The target was the PTS EIIB type-3 domain-containing protein from Coriobacteriales.

Target sequence: MKKVVVCCTMSVTSSLLVIKMREIIEQRGLDIDIEALPASDAVNEISNADLIMLAPMVSDAKEAFEGAGAKKVVVITSDNYLNYRASDVLDQAVLALDE

Starting minibinder: SAKLLREKFIEMIKKDGQRTINWLKKNGDEDDVEEFEKVVNKLVKELEEAPDDDEELIKLFKKAVEEFTRAYLKPFIRILKKMAKNN

Here is the predicted structure of the unmutated complex.
């Protein structure tokens, strides 16, 4: 089971994206646990998460998460995030997890 | 209705605002807390005073999320870097 955290400052927008991603994860039979967390909670998951995906509004925190020991950090593009392109974001997550 | 939408947007800003304030009290300085509280109070007041119009409320809420994020991100990055240095 791979653990993925989608990080934002307010949970509502990432929650909708993550709900859609979970539906696709189930449909594809992927062994991924995904959760939307505000940044303050995402800090507590740095050691446990296999991947942290940053919402575009918090992209400036990427180096700080990496310096704090995050295994892998990627930034979701504004286009994919704002248009709720869950399949594209999940593809990004799978590619990052396979590196 | 616009009344219900306004109430929901205010509730969301207050809830995430309080979570962030609690985190800043634990991990940041009094100045971090004071500055962020001013932003949350301003955003709530703007939504309270907005016209009863769904489109205007949605527009203001999107702007509020942006301002909320900008106000939090700088102290958040500073604090996270400090935590990493101490580990």
């Amino acid at each position: 089971m791979k653990k993925v955290v989608v990080c934002c400052t307010m949970s509502v927008t990432s929650s909708l994206l993550v709900i859609k991603m979970r539906e696709i994860i189930e449909q594809r039979g992927l062994d991924i646990d995904i959760e939307a967390l505000p940044a303050s909670d995402a800090v507590n998951e740095i050691s446990n998460a296999d991947l942290i995906m940053l919402a575009p509004m918090v992209s400036d925190a990427k180096e700080a998460f990496e310096g704090a020991g995050a295994k892998k950090v990627v930034v979701i593009t504004s286009d994919n995030y704002l248009n709720y392109r869950a399949s594209d974001v999940l593809d990004q997550a799978v590619l990052a997890l396979d590196e | 209705s616009a009344k219900l939408l306004r109430e929901k947007f205010i509730e969301m800003i207050k809830k995430d605002g309080q979570r962030t304030i609690n985190w800043l009290k634990k991990n940041g300085d009094e100045d971090d807390v004071e500055e962020f509280e001013k932003v949350v109070n301003k955003l709530v007041k703007e939504l309270e005073e907005a016209p009863d119009d769904d489109e205007e409320l949605i527009k203001l809420f999107k702007k509020a999320v942006e301002e909320f994020t900008r106000a939090y991100l700088k102290p958040f990055i500073r604090i996270l870097k400090k935590m990493a240095k101490n580990n």

Nothing here was measured: all structures and binding outcomes are computational predictions.

The first candidate put Leu73→Tyr + Phe76→Leu + Leu80→Phe into helix 3 of the starting binder, which served as the template, the best design so far. Leu73 had rested against target Val58, Phe76 against target Ala39, Val43 and Phe65, and Leu80 against target Val43, Ala64, Phe65 and Ala68. Judged against the template, the predicted hold on the target was far looser. No reliable bound structure emerged. The new side chains were all still largely nonpolar, so the trouble may have been their shape.

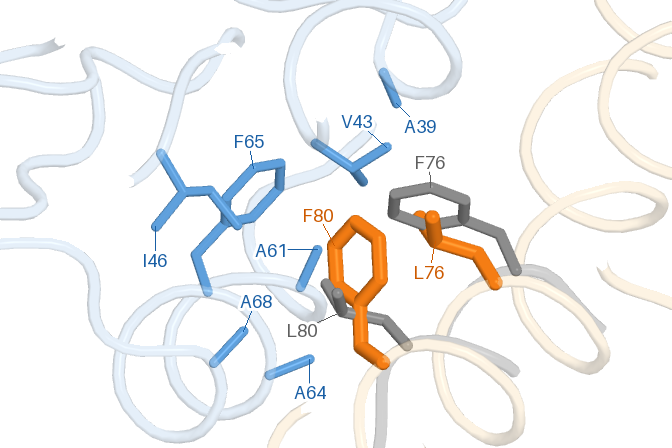
Binder Leu80→Phe and Phe76→Leu near target Ala39, Val43, Ala64, Phe65 and Ala68, with old side chains in gray, new ones in orange and target residues in blue. Each close-up shows one of several predicted models, with close polar atoms joined by dashes; the text follows the consensus of the predictions, so the two can differ.

The next candidate carried Asp16→Val + Thr69→Phe + Leu80→Met. Asp16, in binder helix 1, had touched target Met10. Thr69, in helix 3, had hydrogen-bonded to target Thr9 and met target Met57, while Leu80 covered the patch around target Phe65. In this variant, the computed hold was much weaker, and the binder could not be placed with confidence. Phenylalanine cannot supply threonine's hydrogen bond, which was one plausible cause.

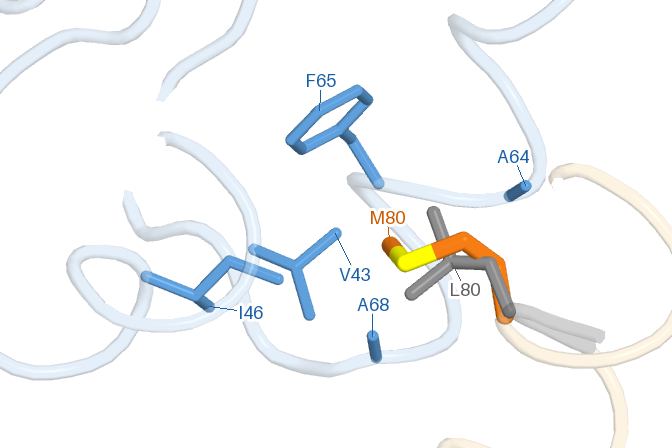
Binder Leu80→Met beside target Val43, Ile46, Ala64, Phe65 and Ala68.

Leu73→Tyr + Phe76→Thr changed the binder residues that covered target Val58 and the target's Ala39, Val43 and Phe65 cluster. The expected effect on affinity was strongly detrimental. There was no dependable complex to inspect, but a small polar threonine would probably have left that greasy cluster uncovered, and tyrosine may have been too bulky for leucine's place.

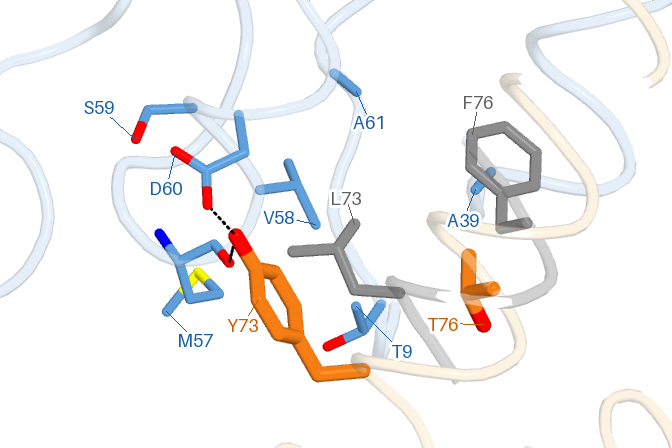
Binder Leu73→Tyr and Phe76→Thr with target Thr9, Ala39 and the stretch from Met57 to Ala61.

Trp23→His + Leu73→Arg replaced a helix 1 ring that leaned on target Ser40, along with the leucine over target Val58. When these went into the binder, predicted affinity fell steeply, and no convincing binding mode remained. Setting a charge against valine seemed a likely cost, although the smaller ring at binder position 23 could have contributed.

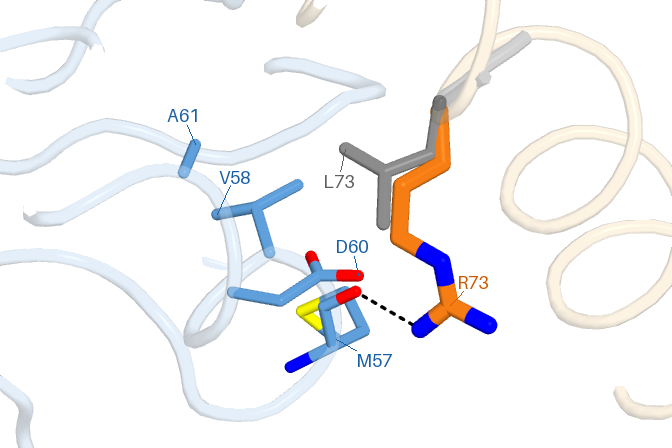
Binder Leu73→Arg next to target Met57, Val58, Asp60 and Ala61.

In Arg19→Lys + Leu73→Asp, the helix 1 arginine had only grazed target Pro38, Ser40 and Asp41, whereas the leucine had sat on target Val58. Compared with the template, the modelled grip was far looser. The binder's placement was too uncertain to read contacts from. Aspartate is short and costly to strip of water, so it was probably a poor partner for valine.

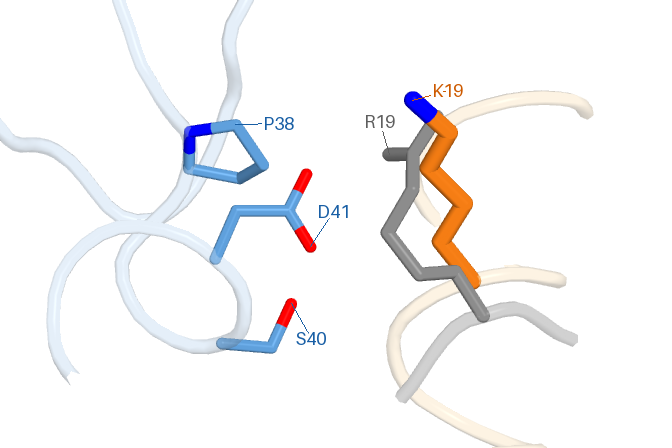
Binder Arg19→Lys near target Pro38, Ser40 and Asp41.

Ile13→Val + Asp16→Thr altered two helix 1 residues facing target Met10, which Ile13 had brushed and Asp16 had contacted more fully. In this variant, the binder's predicted hold was weaker. Both new side chains lay against target Met10, so the contacts did not explain the loss.

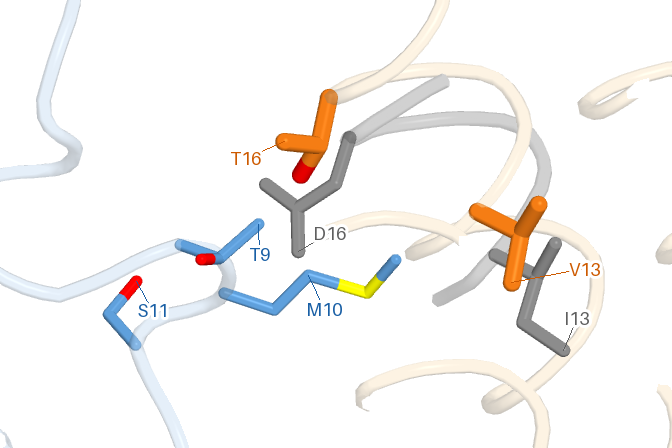
Binder Asp16→Thr and Ile13→Val by target Thr9, Met10 and Ser11.

Trp23→Ser + Phe76→Glu + Lys81→Arg involved both contacting helices. Trp23 had met target Ser40, Phe76 had covered target Ala39, Val43 and Phe65, and Lys81 had just reached target Ala64. The computed effect on affinity was severely detrimental, with no trustworthy bound arrangement. A carboxylate facing a nonpolar cluster was the obvious suspect, though the loss of the tryptophan ring could also have mattered.

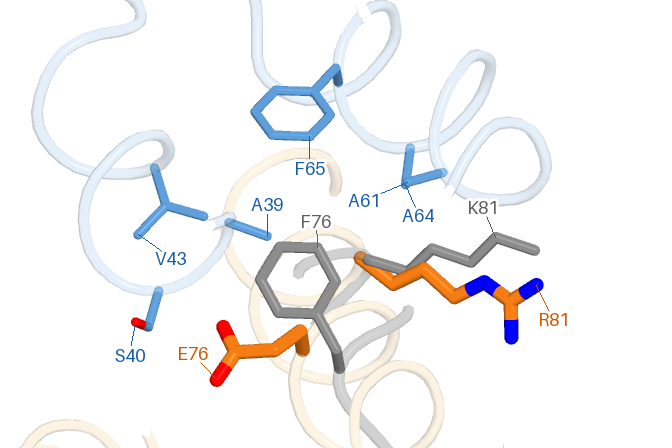
Binder Phe76→Glu and Lys81→Arg with target Ala39, Val43, Ala64 and Phe65.

Met12→Ile + Ala84→Gly changed a helix 1 residue lying on target Val12 and a helix 3 residue lying on target Ala68. With these in the binder, predicted affinity rose, and this candidate became the template. Ile12 kept the contact with target Val12, while Gly84 only skimmed target Gly67 and Ala68. Isoleucine is less flexible than methionine and may have made the same contact more cheaply, but neither replacement was tested alone.

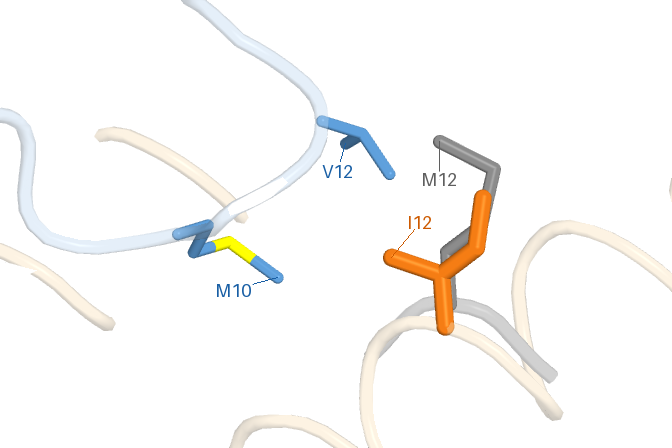
Binder Met12→Ile beside target Met10 and Val12.

Ile12→Thr + Arg19→Lys + Met83→Gln came next. In the template, Ile12 touched target Val12, Arg19 lightly met target Ser11, Pro38, Ser40 and Asp41, and Met83 in helix 3 rested on target Val43. Against that design, the modelled hold was looser. Lys19 formed a salt bridge with target Asp41, but Thr12 made only glancing contact with target Met10 and Val12, and Gln83 had no lasting partner. The charge pair apparently did not repay the lost nonpolar contact.

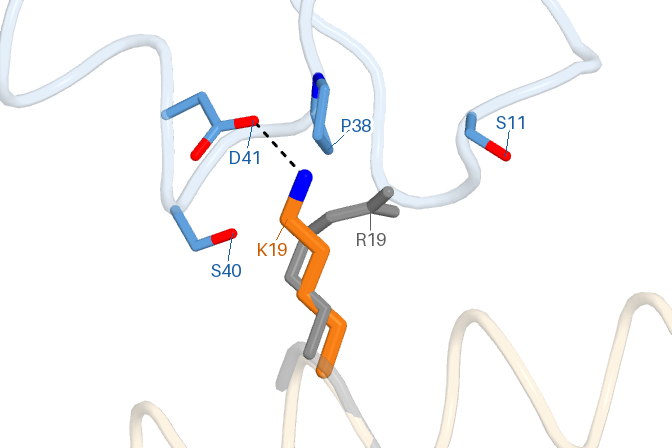
Binder Arg19→Lys with target Ser11, Pro38, Ser40 and Asp41.

Trp23→Phe + Tyr72→Phe swapped two binder aromatics. Trp23 had leaned on target Ser40, while Tyr72 in helix 3 had touched target Thr9 and Ala39 and hydrogen-bonded to the backbone of target Ser40. In this variant, the computed hold was stronger, and both replacements were carried forward. Phe23 reached target Val43 as well as Ser40, Phe72 retained target Ala39, and binder Lys81 eased off target Ala64. The tyrosine's hydrogen bond was evidently dispensable here, perhaps because the plainer rings fitted this partly nonpolar surface better.

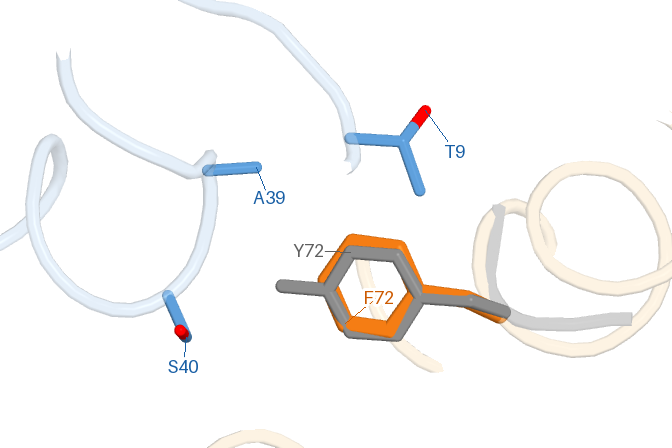
Binder Tyr72→Phe near target Thr9, Ala39 and Ser40.

Another candidate combined Ile12→Ala + Lys81→Arg + Lys85→Ala. Ile12 had sat against target Val12; in helix 3, Lys81 had hardly reached target Ala64 and Lys85 had no consistent contact. Essentially no effect on affinity was expected, and the template stayed. Ala12 merely brushed target Met10, Arg81 remained marginal, and binder Phe23 lost target Val43. The contacts did not explain why those losses cost so little.

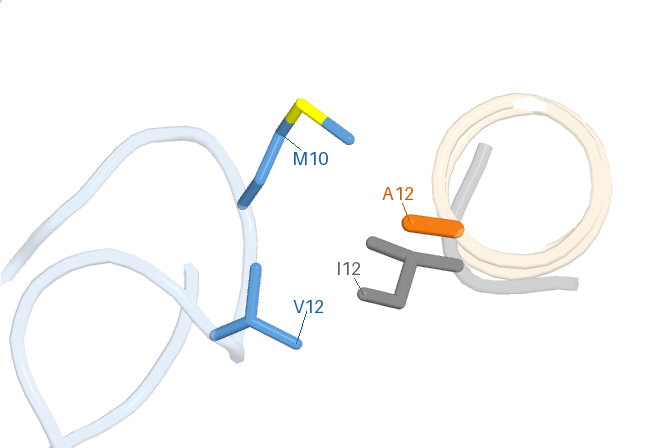
Binder Ile12→Ala by target Met10 and Val12.

Phe68→Ala + Thr69→Val changed neighbors in binder helix 3. Phe68 had covered target Thr9 and Met10, and Thr69 had touched target Met57 while hydrogen-bonding to target Thr9. When this pair went in, predicted affinity fell. Ala68 still met target Met10, and Val69 kept threonine's neighbors without the hydrogen bond. Elsewhere, binder Asp16 shifted from target Met10 to Ser11, binder Arg19 traded its salt bridge with target Asp41 for a bond to the target's Met10 backbone, binder Phe36 reached that methionine, and binder Ile12 left target Val12. Removing the ring and hydroxyl seemingly reseated the binder less favorably on this loop.

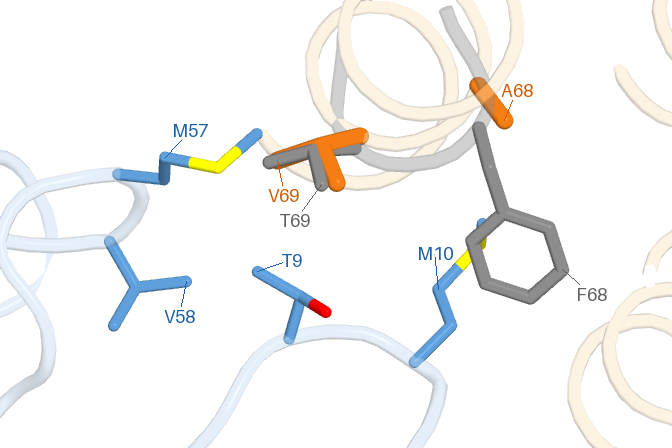
Binder Thr69→Val and Phe68→Ala with target Thr9, Met10, Met57 and Val58.

Phe72→Met + Leu80→Ser replaced the binder's ring on target Ala39 and its leucine on target Ala64, Phe65 and Ala68. Relative to the template, the predicted hold was far looser, and no credible complex was obtained. Serine was probably too small and polar for that helical patch, though its effect could not be separated from the methionine's.

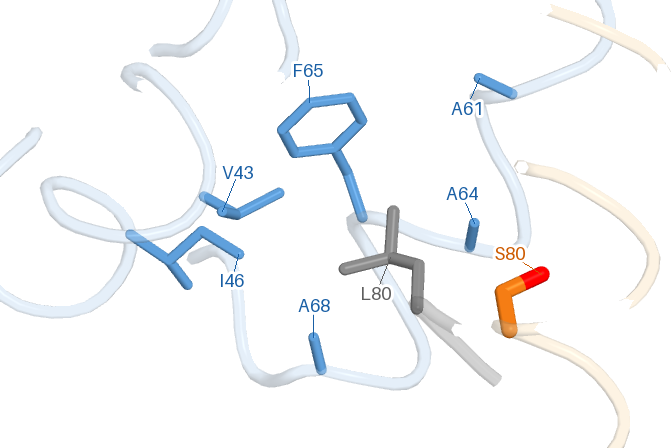
Binder Leu80→Ser facing target Val43, Ala64, Phe65 and Ala68.

Asp16→Thr + Leu73→Lys revisited the binder's contacts with target Met10 and Val58, respectively. In this variant, the modelled hold was much weaker. Thr16 stayed on target Met10, while Lys73 hydrogen-bonded to the backbone of target Met57 and formed a salt bridge with target Asp60. Binder Arg19 lost target Pro38, and binder Phe76 lost target Ala61. The new polar links probably could not substitute for leucine covering valine, although Thr16 had also appeared in an earlier unfavorable candidate.

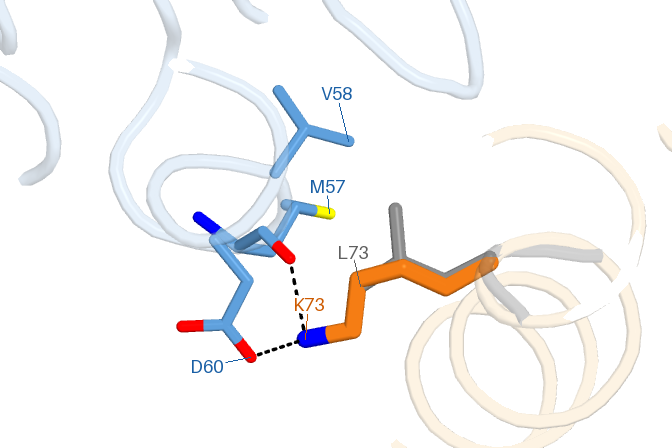
Binder Leu73→Lys beside target Met57, Val58 and Asp60.

With Ile12→Glu + Met83→Leu + Gly84→Ala, the outgoing isoleucine had touched target Val12, the methionine had no stable contact in this template, and the glycine had skimmed target Gly67 and Ala68. The predicted effect on affinity was detrimental. Glu12 still lay on target Val12, Leu83 grazed target Val43, and Ala84 met target Gly67 and Ala68 more fully, but binder Arg19 lost its salt bridge to target Asp41. That loss, or a charge beside valine, may have outweighed the added contact.

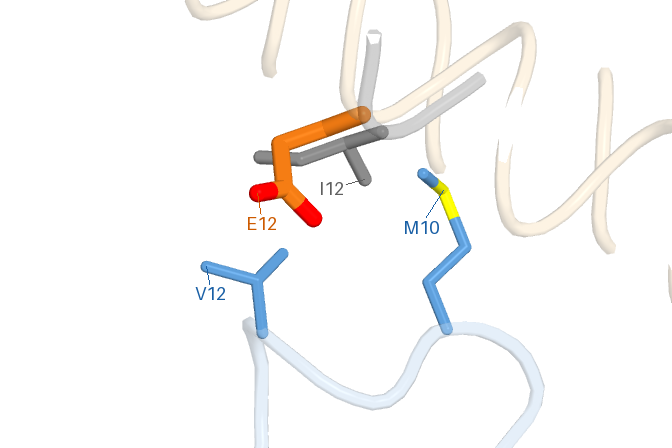
Binder Ile12→Glu near target Met10 and Val12.

Phe9→Tyr + Thr20→Asp + Met83→Ile changed two residues in binder helix 1 and one in helix 3, none of which had engaged the target consistently. When they went in, computed affinity rose sharply, making this the new template. Asp20 hydrogen-bonded to target Ser40, Ile83 lightly touched target Val43 and Ala68, and Tyr9 still had no regular partner. Binder Arg19 exchanged its salt bridge for hydrogen bonds to target Ser40 and the target's Thr9 backbone. Binder Phe72 moved from target Ala39 to Ser40, and binder Phe68 let go of target Thr9. The polar network around target Ser40 was a plausible source of the gain, but no single replacement could be credited.

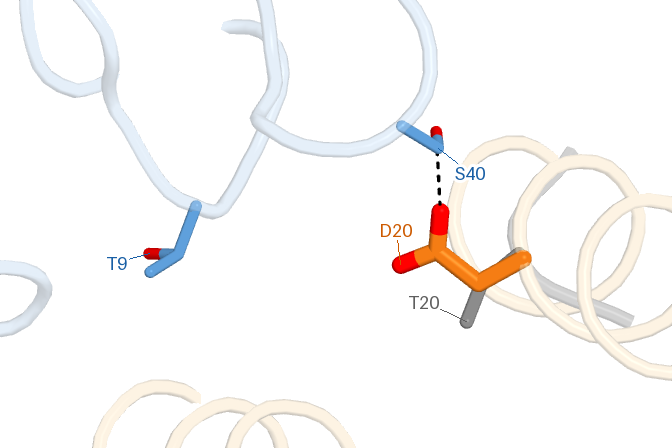
Binder Thr20→Asp with target Thr9 and Ser40.

Thr69→Ile + Leu80→Phe replaced the binder threonine that bonded to target Thr9 and touched target Met57, and the leucine over target Ala64, Phe65 and Ala68. Judged against the template, the expected hold was far looser. Ile69 kept both neighbors but lacked the hydrogen bond, and Phe80 additionally reached target Val43 and Ile46. Meanwhile binder Phe23 lost target Val43, and binder Asn87 lost its bond to the target's Ala68 backbone. The bigger ring may have displaced other contacts, compounding the loss of the hydroxyl.

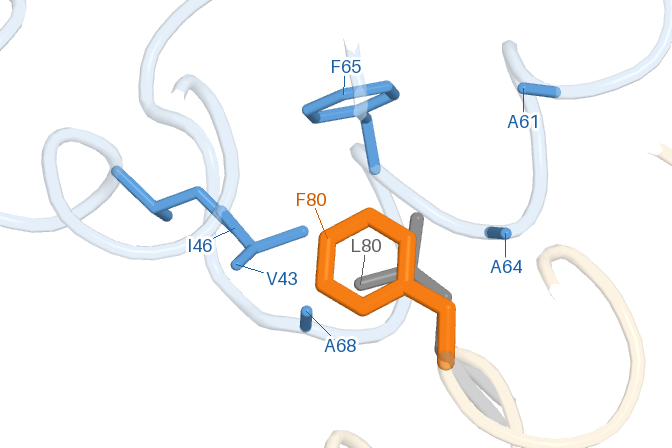
Binder Leu80→Phe among target Val43, Ile46, Ala64, Phe65 and Ala68.

Phe68→Leu + Leu73→His + Leu80→Ala altered the binder side chains lying on target Met10, on target Val58 and on the patch around target Phe65, respectively. In this variant, the predicted hold was much weaker, and the binder found no well-defined position. Shrinking two nonpolar residues and making another more polar probably removed too much hydrophobic contact at once.

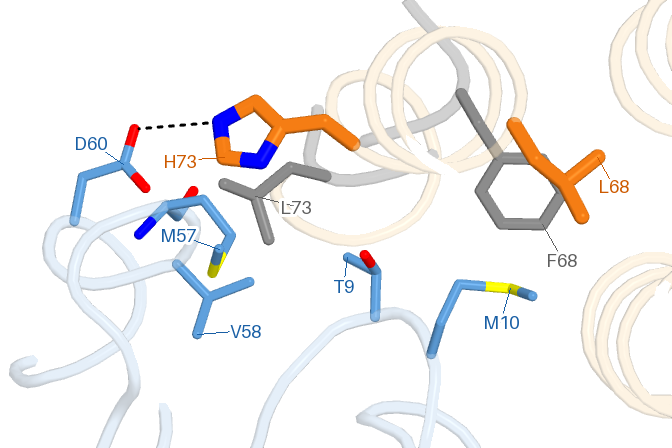
Binder Leu73→His and Phe68→Leu with target Thr9, Met10, Met57, Val58 and Asp60.

The best design overall carried Phe9→Tyr + Met12→Ile + Thr20→Asp + Trp23→Phe + Tyr72→Phe + Met83→Ile + Ala84→Gly. It was predicted to bind far better than the starting binder, with a confidently modelled interface.

Final sequence: SAKLLREKYIEIIKKDGQRDINFLKKNGDEDDVEEFEKVVNKLVKELEEAPDDDEELIKLFKKAVEEFTRAFLKPFIRILKKIGKNN

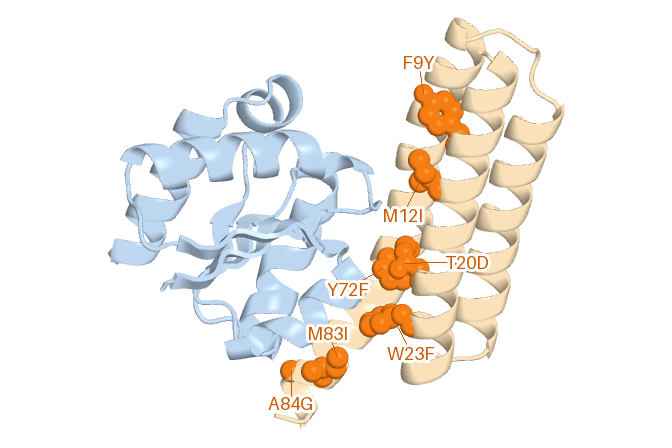
The whole final complex, with the target in pale blue, the binder in pale orange and side chains that differ from the start as orange spheres.

For this target, the predictions favored a closely fitted nonpolar face on binder helix 3: Leu73 on target Val58, Phe76 on target Ala39, Val43 and Phe65, and Leu80 on target Ala64, Phe65 and Ala68. Every candidate that changed any of those three fared far worse, though always with more than one replacement. The predictions also favored keeping binder Thr69, with its hydroxyl bonded to target Thr9, and binder Phe68 on target Met10. Binder Val65 and Ile77 extended this face but were never varied.

Around target Ser40, the preferred arrangement had hydrogen-bonding side chains at binder positions 19 and 20, arginine and aspartate, flanked by phenylalanines at 23 and 72. Binder Asp16 ended up bonded to target Ser11, and no candidate replacing it improved. Binder position 12 appeared to suit a nonpolar residue, with isoleucine retained and alanine tolerated.

The predictions argued against charged or small polar side chains at binder positions 73, 76 and 80, against larger rings at 73 and 80, and against giving up the hydroxyl at 69. Candidates that gained a salt bridge while surrendering nonpolar contact were still predicted to bind more weakly.